Mutations in a minibinder against an HU family protein

A methionine on one of the target's helices sits at the heart of this site, with aromatic side chains to one side and a run of acidic ones nearby. The target is an HU family DNA-binding protein from Bacteroidales, and the binder is an 82-residue design that meets it with two helices.

Target sequence: MNKTEFTKKLASRLSVSVKEAQQFMNVYQEMLGEVILDEGNMVCQGFGTFSLWQQTERMGRNPKTGTEVLISARNSIKFKPGKELLDFLNREKK

Starting binder sequence: SNEELEEAKESNRVFVMVLRLFKDQLVATAAGQSEEAKARARSIFNTVVRFLRERAKATGMAEEFDREAKALREELEAGLNQ

The predicted pose of the binder on its target:
Amino acid sequence: MNKTEFTKKLASRLSVSVKEAQQFMNVYQEMLGEVILDEGNMVCQGFGTFSLWQQTERMGRNPKTGTEVLISARNSIKFKPGKELLDFLNREKK
Amino acid sequence: SNEELEEAKESNRVFVMVLRLFKDQLVATAAGQSEEAKARARSIFNTVVRFLRERAKATGMAEEFDREAKALREELEAGLNQ
Repeated sequence: MNKTEFTKKLASRLSVSVKEAQQFMNVYQEMLGEVILDEGNMVCQGFGTFSLWQQTERMGRNPKTGTEVLISARNSIKFKPGKELLDFLNREKK
Repeated sequence: SNEELEEAKESNRVFVMVLRLFKDQLVATAAGQSEEAKARARSIFNTVVRFLRERAKATGMAEEFDREAKALREELEAGLNQ
């Protein structure tokens, strides 16, 4: 399932337009990124924690040529699932 | 145009819904916790307000957004003090 298909399902369940659901998803993603950059993480109780992961500069290899390449420092995100999400994922089916 | 005004109102409603989502999560995380946790919750809320207000301002909805954000800030403070 891609983002477009998910957003259509969300719009249907919320009884809002697909356009509104798409805008909500885009704005939420932007705000989540801003909070992670400014605060280092965002704790979403029950769902999980998004944390800033600052990857340090390192040497790698070009897989086509085998030569060393410098991989510059970059930011990424780590997600740690919360208890309620994990419990939901492991619940017994009806 | 009338279409532009309706689009601005719809976008502002989305901005308020996003702010409410963040407010609810901040209360759930920080209510009953340390004053440091509450201060962090307020800092995050302020960051989200600042970003969304600029988007609301760009479509002429800053005044309405400010009214809604004020109400949500009052809800945040009430929730943090539970």

All structures and outcomes here are computed, so experiments might tell a different story. Each trial is compared with the parent sequence, meaning the best design up to that point.

What does E10S do in the binder's first helix, where Glu10 has no lasting contact with the target? The variant is a better predicted binder, and the mutation is kept. Ser10 only grazes the target's Glu20, so the benefit may come from removing a negative charge near another.

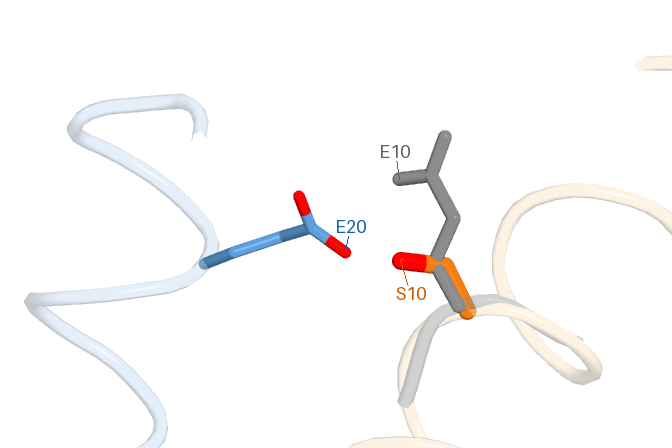
E10S is shown beside target Glu20, with the old side chain in gray, the new one in orange and the target in blue. Here and below, any dashes link polar atoms that lie close in one sampled model; a bond that most other predictions lack is treated as absent in the text.

Binder Arg40, in the second helix, brushes the target's Glu39, so how does R40M fare? It is inferior by the score, and Arg40 stays. Methionine makes the same faint contact, but presumably gives up the attraction between opposite charges.

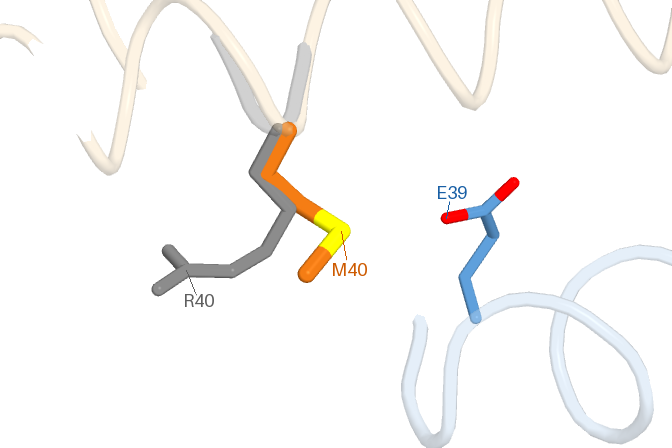
R40M is shown with target Glu39.

One turn along, binder Ser43 hydrogen bonds to that same glutamate; what follows from S43R? By the model, this design is more likely to bind, and it becomes the parent sequence. Arg43 forms a salt bridge with Glu39, which probably suits this acidic patch better than a neutral hydroxyl does.

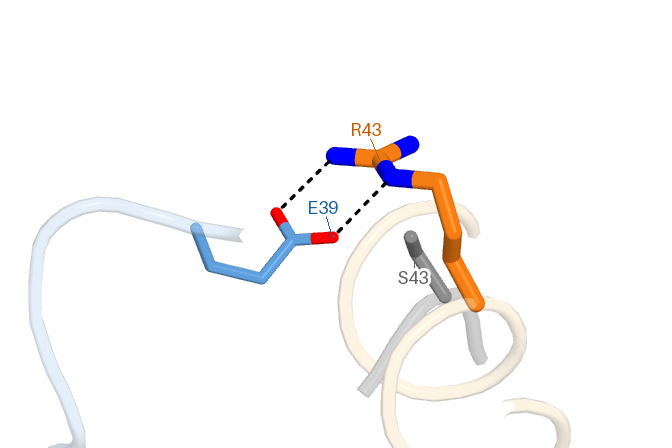
S43R is shown with target Glu39.

What happens with V18Y, where the first helix's Val18 rests against target Phe24 and Val27? The result is a far poorer predicted binder and is set aside. The model cannot place it reliably on the target, perhaps because tyrosine is too large for the space between the helices.

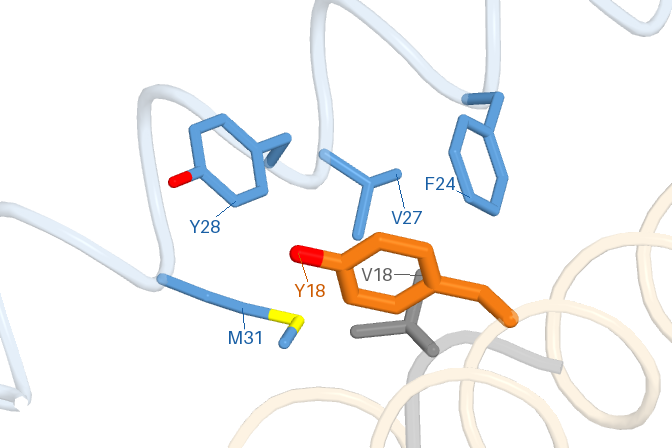
V18Y is shown among target Phe24, Val27, Tyr28 and Met31.

How does I44L compare, given that Ile44 in the second helix lies against target Val35 and Glu39? It is far inferior by the score, so isoleucine remains. No dependable complex emerges. The two side chains are the same size, which suggests that the position of the branch matters.

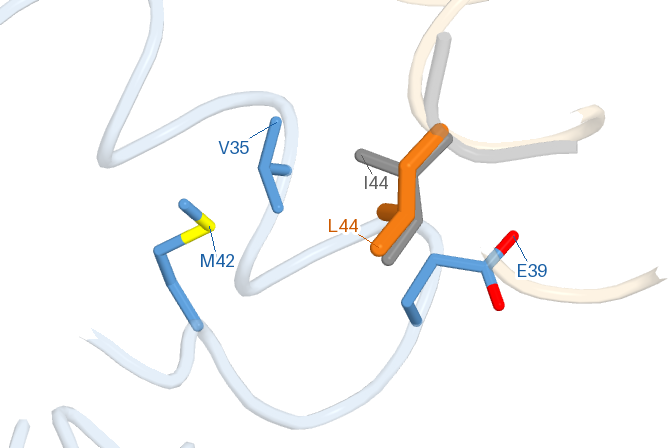
I44L is shown with target Val35, Glu39 and Met42.

Phe51 in the second helix covers target Glu30 and Met31; what is the effect of F51K? Predicted binding is better, and the lysine is carried forward. Lys51 lies along Met31 and Glu34, where its carbon chain can plausibly cover the methionine while its charge complements the surrounding acids.

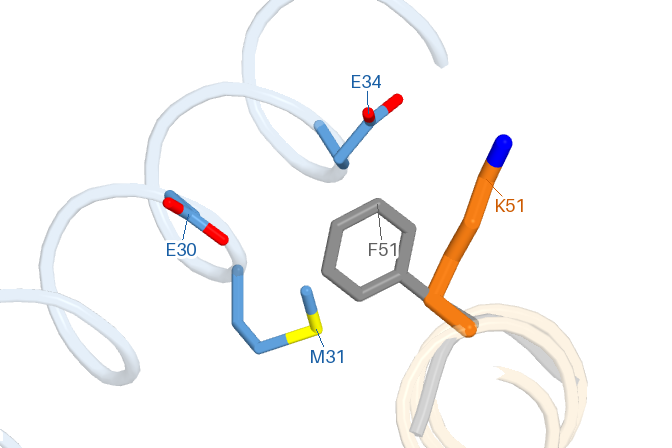
F51K is shown with target Glu30, Met31 and Glu34.

What comes of S11T, at a first-helix serine that hydrogen bonds to target Gln23? The variant is about level by the score, and Ser11 is retained. Threonine makes the same bond, and its extra methyl group seems to add nothing.

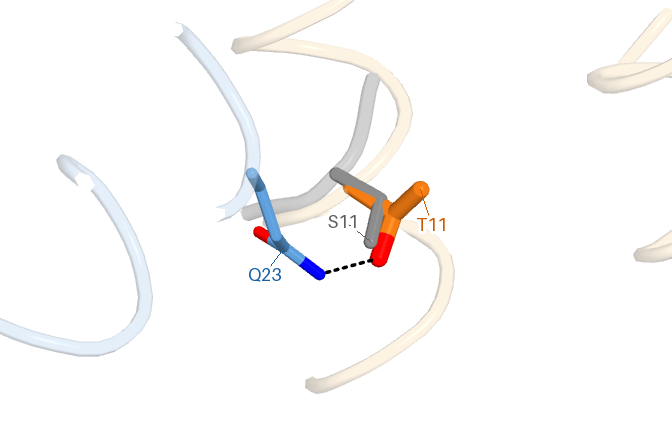
S11T is shown with target Gln23.

Phe22 in the first helix nestles among target Tyr28, Met31 and Met42, so how does F22L perform? The model finds it far less likely to bind, and it is dropped. Its placement is uncertain, but leucine probably fails to fill the space that the ring occupies.

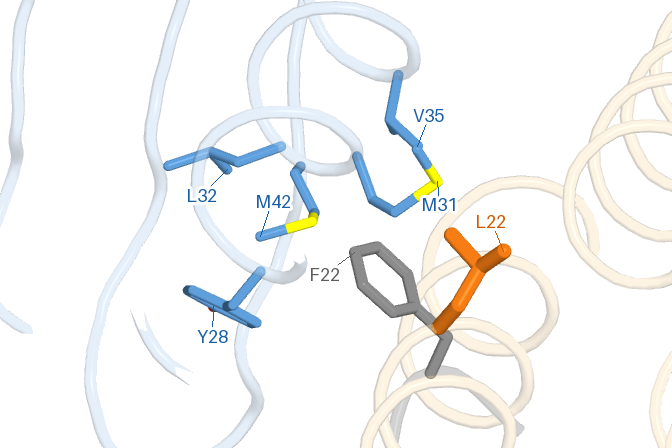
F22L is shown among target Tyr28, Met31, Leu32, Val35 and Met42.

What does L26K do a turn farther on, where binder Leu26 just reaches target Met42? It makes a poorer predicted binder, and Leu26 stays. Lys26 contacts Met42 and hydrogen bonds to the backbone of target Val43, but binder Arg40 loses its salt bridge to Glu39 and its bond to the backbone of target Asn41. Those losses may outweigh the gains.

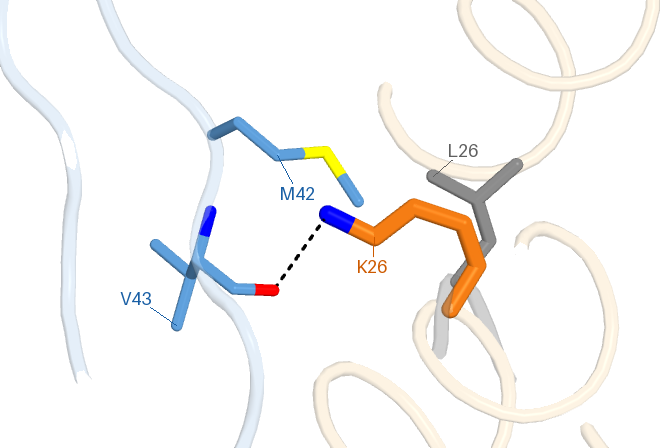
L26K is shown with target Met42 and Val43.

How do F15N and V48A fare together, when binder Phe15 touches target Val27 and binder Val48 touches target Met31? The pair is inferior by the score, and neither is kept. Asn15 has no stable contact, Ala48 scarcely reaches Met31, and binder Ser11 loses its bond to Gln23. New contacts elsewhere with target Val27 and Val35 apparently do not make up for this, though the cost cannot be assigned to either mutation.

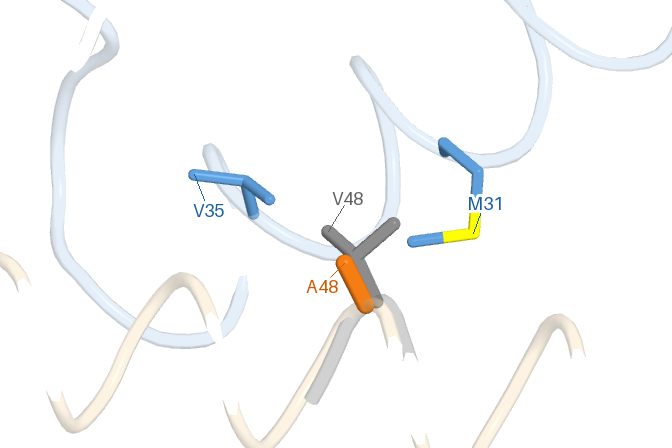
V48A is shown with target Met31 and Val35.

What if F15T replaces that same ring on Val27, while T29H changes a first-helix threonine lying against target Val43? The design is about as likely to bind, by the model, and the parent sequence stands. His29 keeps the Val43 contact, while Thr15 lets go of Val27. Binder Arg55 picks up Val27 but loses its salt bridge to target Glu30, and Ser11 again loses its bond. Phe15 may be dispensable, unless histidine offsets its loss.

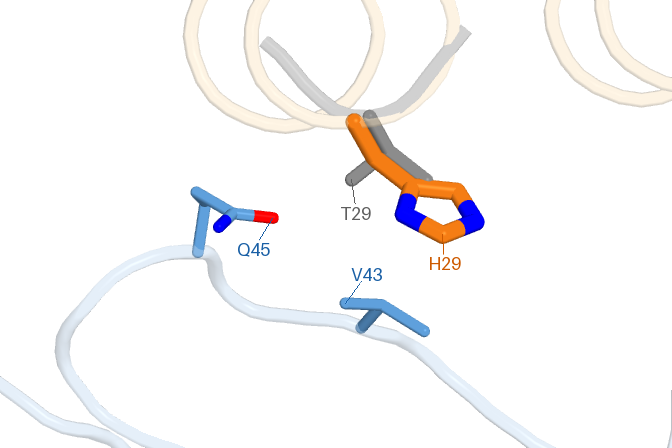
T29H is shown with target Val43 and Gln45.

Binder Gln25 touches target Cys44 and Gln45, bonding to the latter's backbone, and binder Thr47 skims target Asp38; what do Q25Y and T47L do? They give a better predicted binder, and both join the parent sequence. Tyr25 hydrogen bonds to target Tyr28 and lies against it, Met42 and Cys44, while Leu47 meets Val35 and Asp38. Binder Val18 also gains Met31, and binder Leu26 and Ile44 gain Met42. Broader hydrophobic burial is a likely reason, although neither mutation is tested alone.

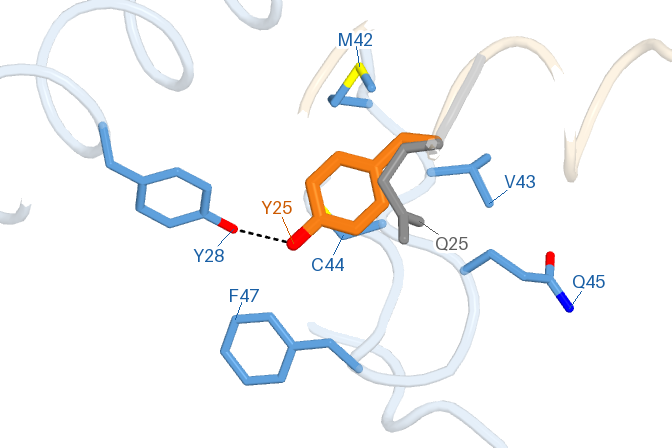
Q25Y is shown with target Tyr28, Met42, Val43, Cys44, Gln45 and Phe47.

What is the effect of L21Y, where the first helix's Leu21 leans on target Tyr28? By the model, the variant is less likely to bind, so leucine stays. Tyr21 reaches both Phe24 and Tyr28, but binder Tyr25 loses its hold on Tyr28 and Met42, hydrogen bond included. Despite contacts gained elsewhere, the two binder tyrosines seem to compete for room.

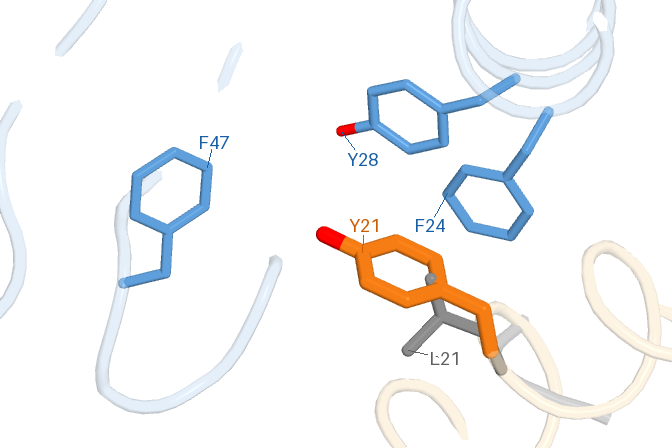
L21Y is shown with target Phe24, Tyr28 and Phe47.

Binder Glu7 forms a salt bridge with target Lys19, and Val48 sits on Met31; how does E7D with V48K turn out? It is far inferior by the score, with no trustworthy binding arrangement, and is discarded. Burying a charge against Met31 is a plausible cause, but the shorter acid at position 7 could contribute.

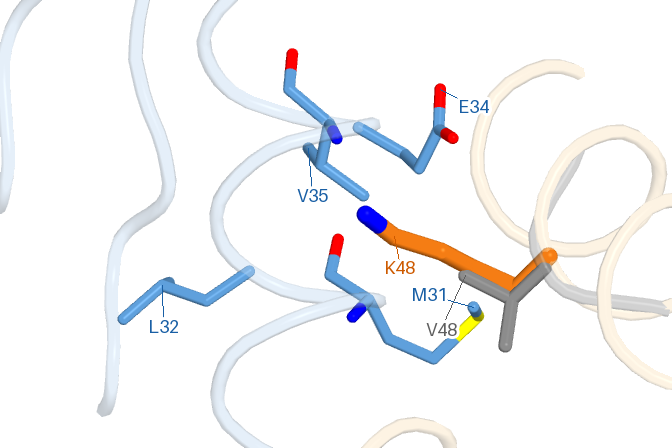
V48K, laid onto the earlier design's pose, is shown with target Met31, Leu32, Glu34 and Val35.

What about V18F with L47V, when binder Val18 contacts Phe24, Val27 and Met31, and binder Leu47 contacts Val35 and Asp38? This is a far poorer predicted binder, and the parent sequence is unchanged. The model settles on no convincing complex. The resemblance to V18Y suggests crowding at position 18, though trimming Leu47 may also matter.

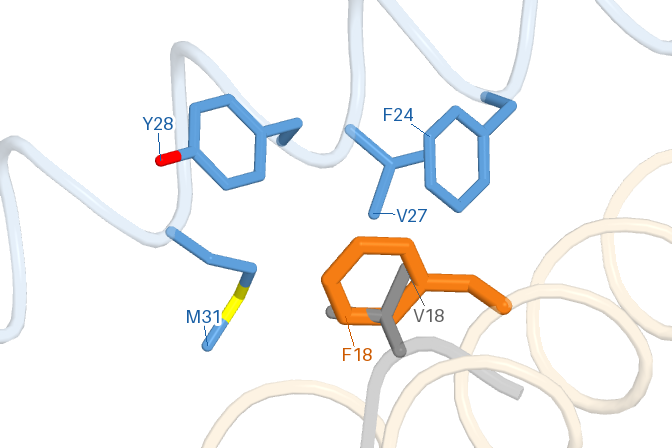
V18F is shown among target Phe24, Val27, Tyr28 and Met31.

Binder Ile44 now touches target Val35, Glu39 and Met42, so what does I44V change? Predicted binding is much the same, and Ile44 is retained. Val44 keeps Val35 and Glu39 but loses Met42. Valine and isoleucine both branch next to the backbone, which may explain why they fit where leucine does not.

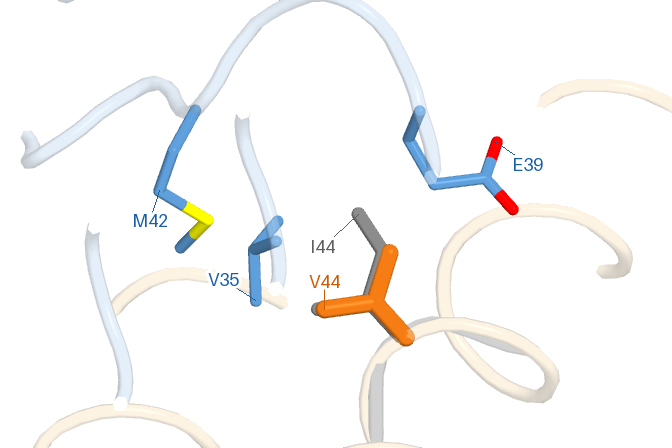
I44V is shown with target Val35, Glu39 and Met42.

How does K51F fare, now that binder Lys51 lies along Met31 and Glu34 and forms a salt bridge with the latter? The reversal is inferior by the score, and lysine stays. Phe51 touches both target residues but cannot pair with the acid, and binder Ile44 loses Met42. Charge again appears useful here.

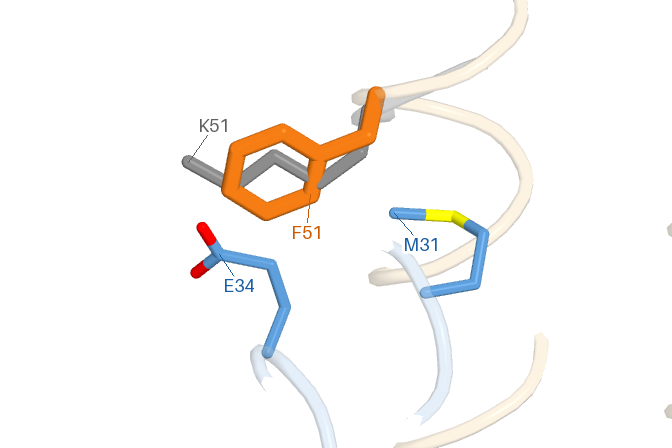
K51F is shown with target Met31 and Glu34.

What results from F22V, with binder Phe22 surrounded by target Tyr28, Met31, Leu32 and Met42? The variant is far less likely to bind, by the model, and is not kept. There is no reliable structure to inspect, but as with leucine, a smaller side chain probably leaves this hollow underfilled.

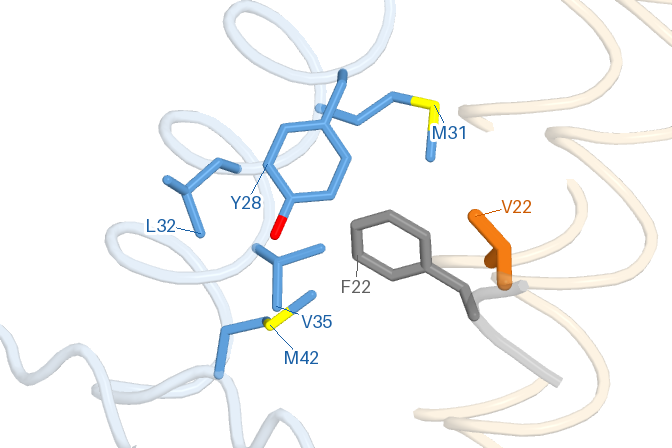
F22V is shown among target Tyr28, Met31, Leu32, Val35 and Met42.

The best design overall carries E10S, Q25Y, S43R, T47L and F51K. It is a far better predicted binder than the starting design, and its interface is modelled with confidence.

Final binder sequence: SNEELEEAKSSNRVFVMVLRLFKDYLVATAAGQSEEAKARARRIFNLVVRKLRERAKATGMAEEFDREAKALREELEAGLNQ

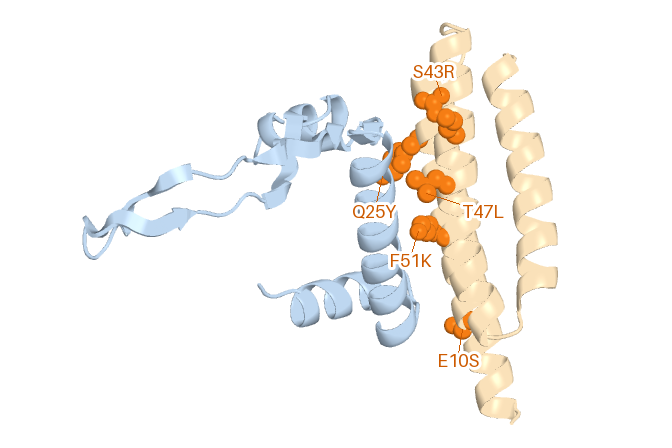
The whole final complex is shown with the target in pale blue, the binder in pale orange and the side chains that differ from the start as orange spheres.

The predictions favor a closely fitted hydrophobic core over the target's Tyr28, Met31, Val35 and Met42. On the binder, that means phenylalanine at 22, a compact valine at 18, and isoleucine or valine at 44. Tyr25 and Leu47 are favored as a pair, with Leu21 leaving room for the tyrosine. Val48 looks worth keeping, although its evidence comes only from double mutations.

Around that core, the predictions favor positive charges at binder positions 40, 43 and 51, facing the target's Glu39 and Glu34, and a neutral serine over glutamate at 10. They disfavor aromatic rings at 18, smaller aliphatic side chains at 22, leucine at 44 and probably a charge at 48. They also weigh against mutations such as L21Y and L26K, which gain contacts of their own while other binder residues lose theirs.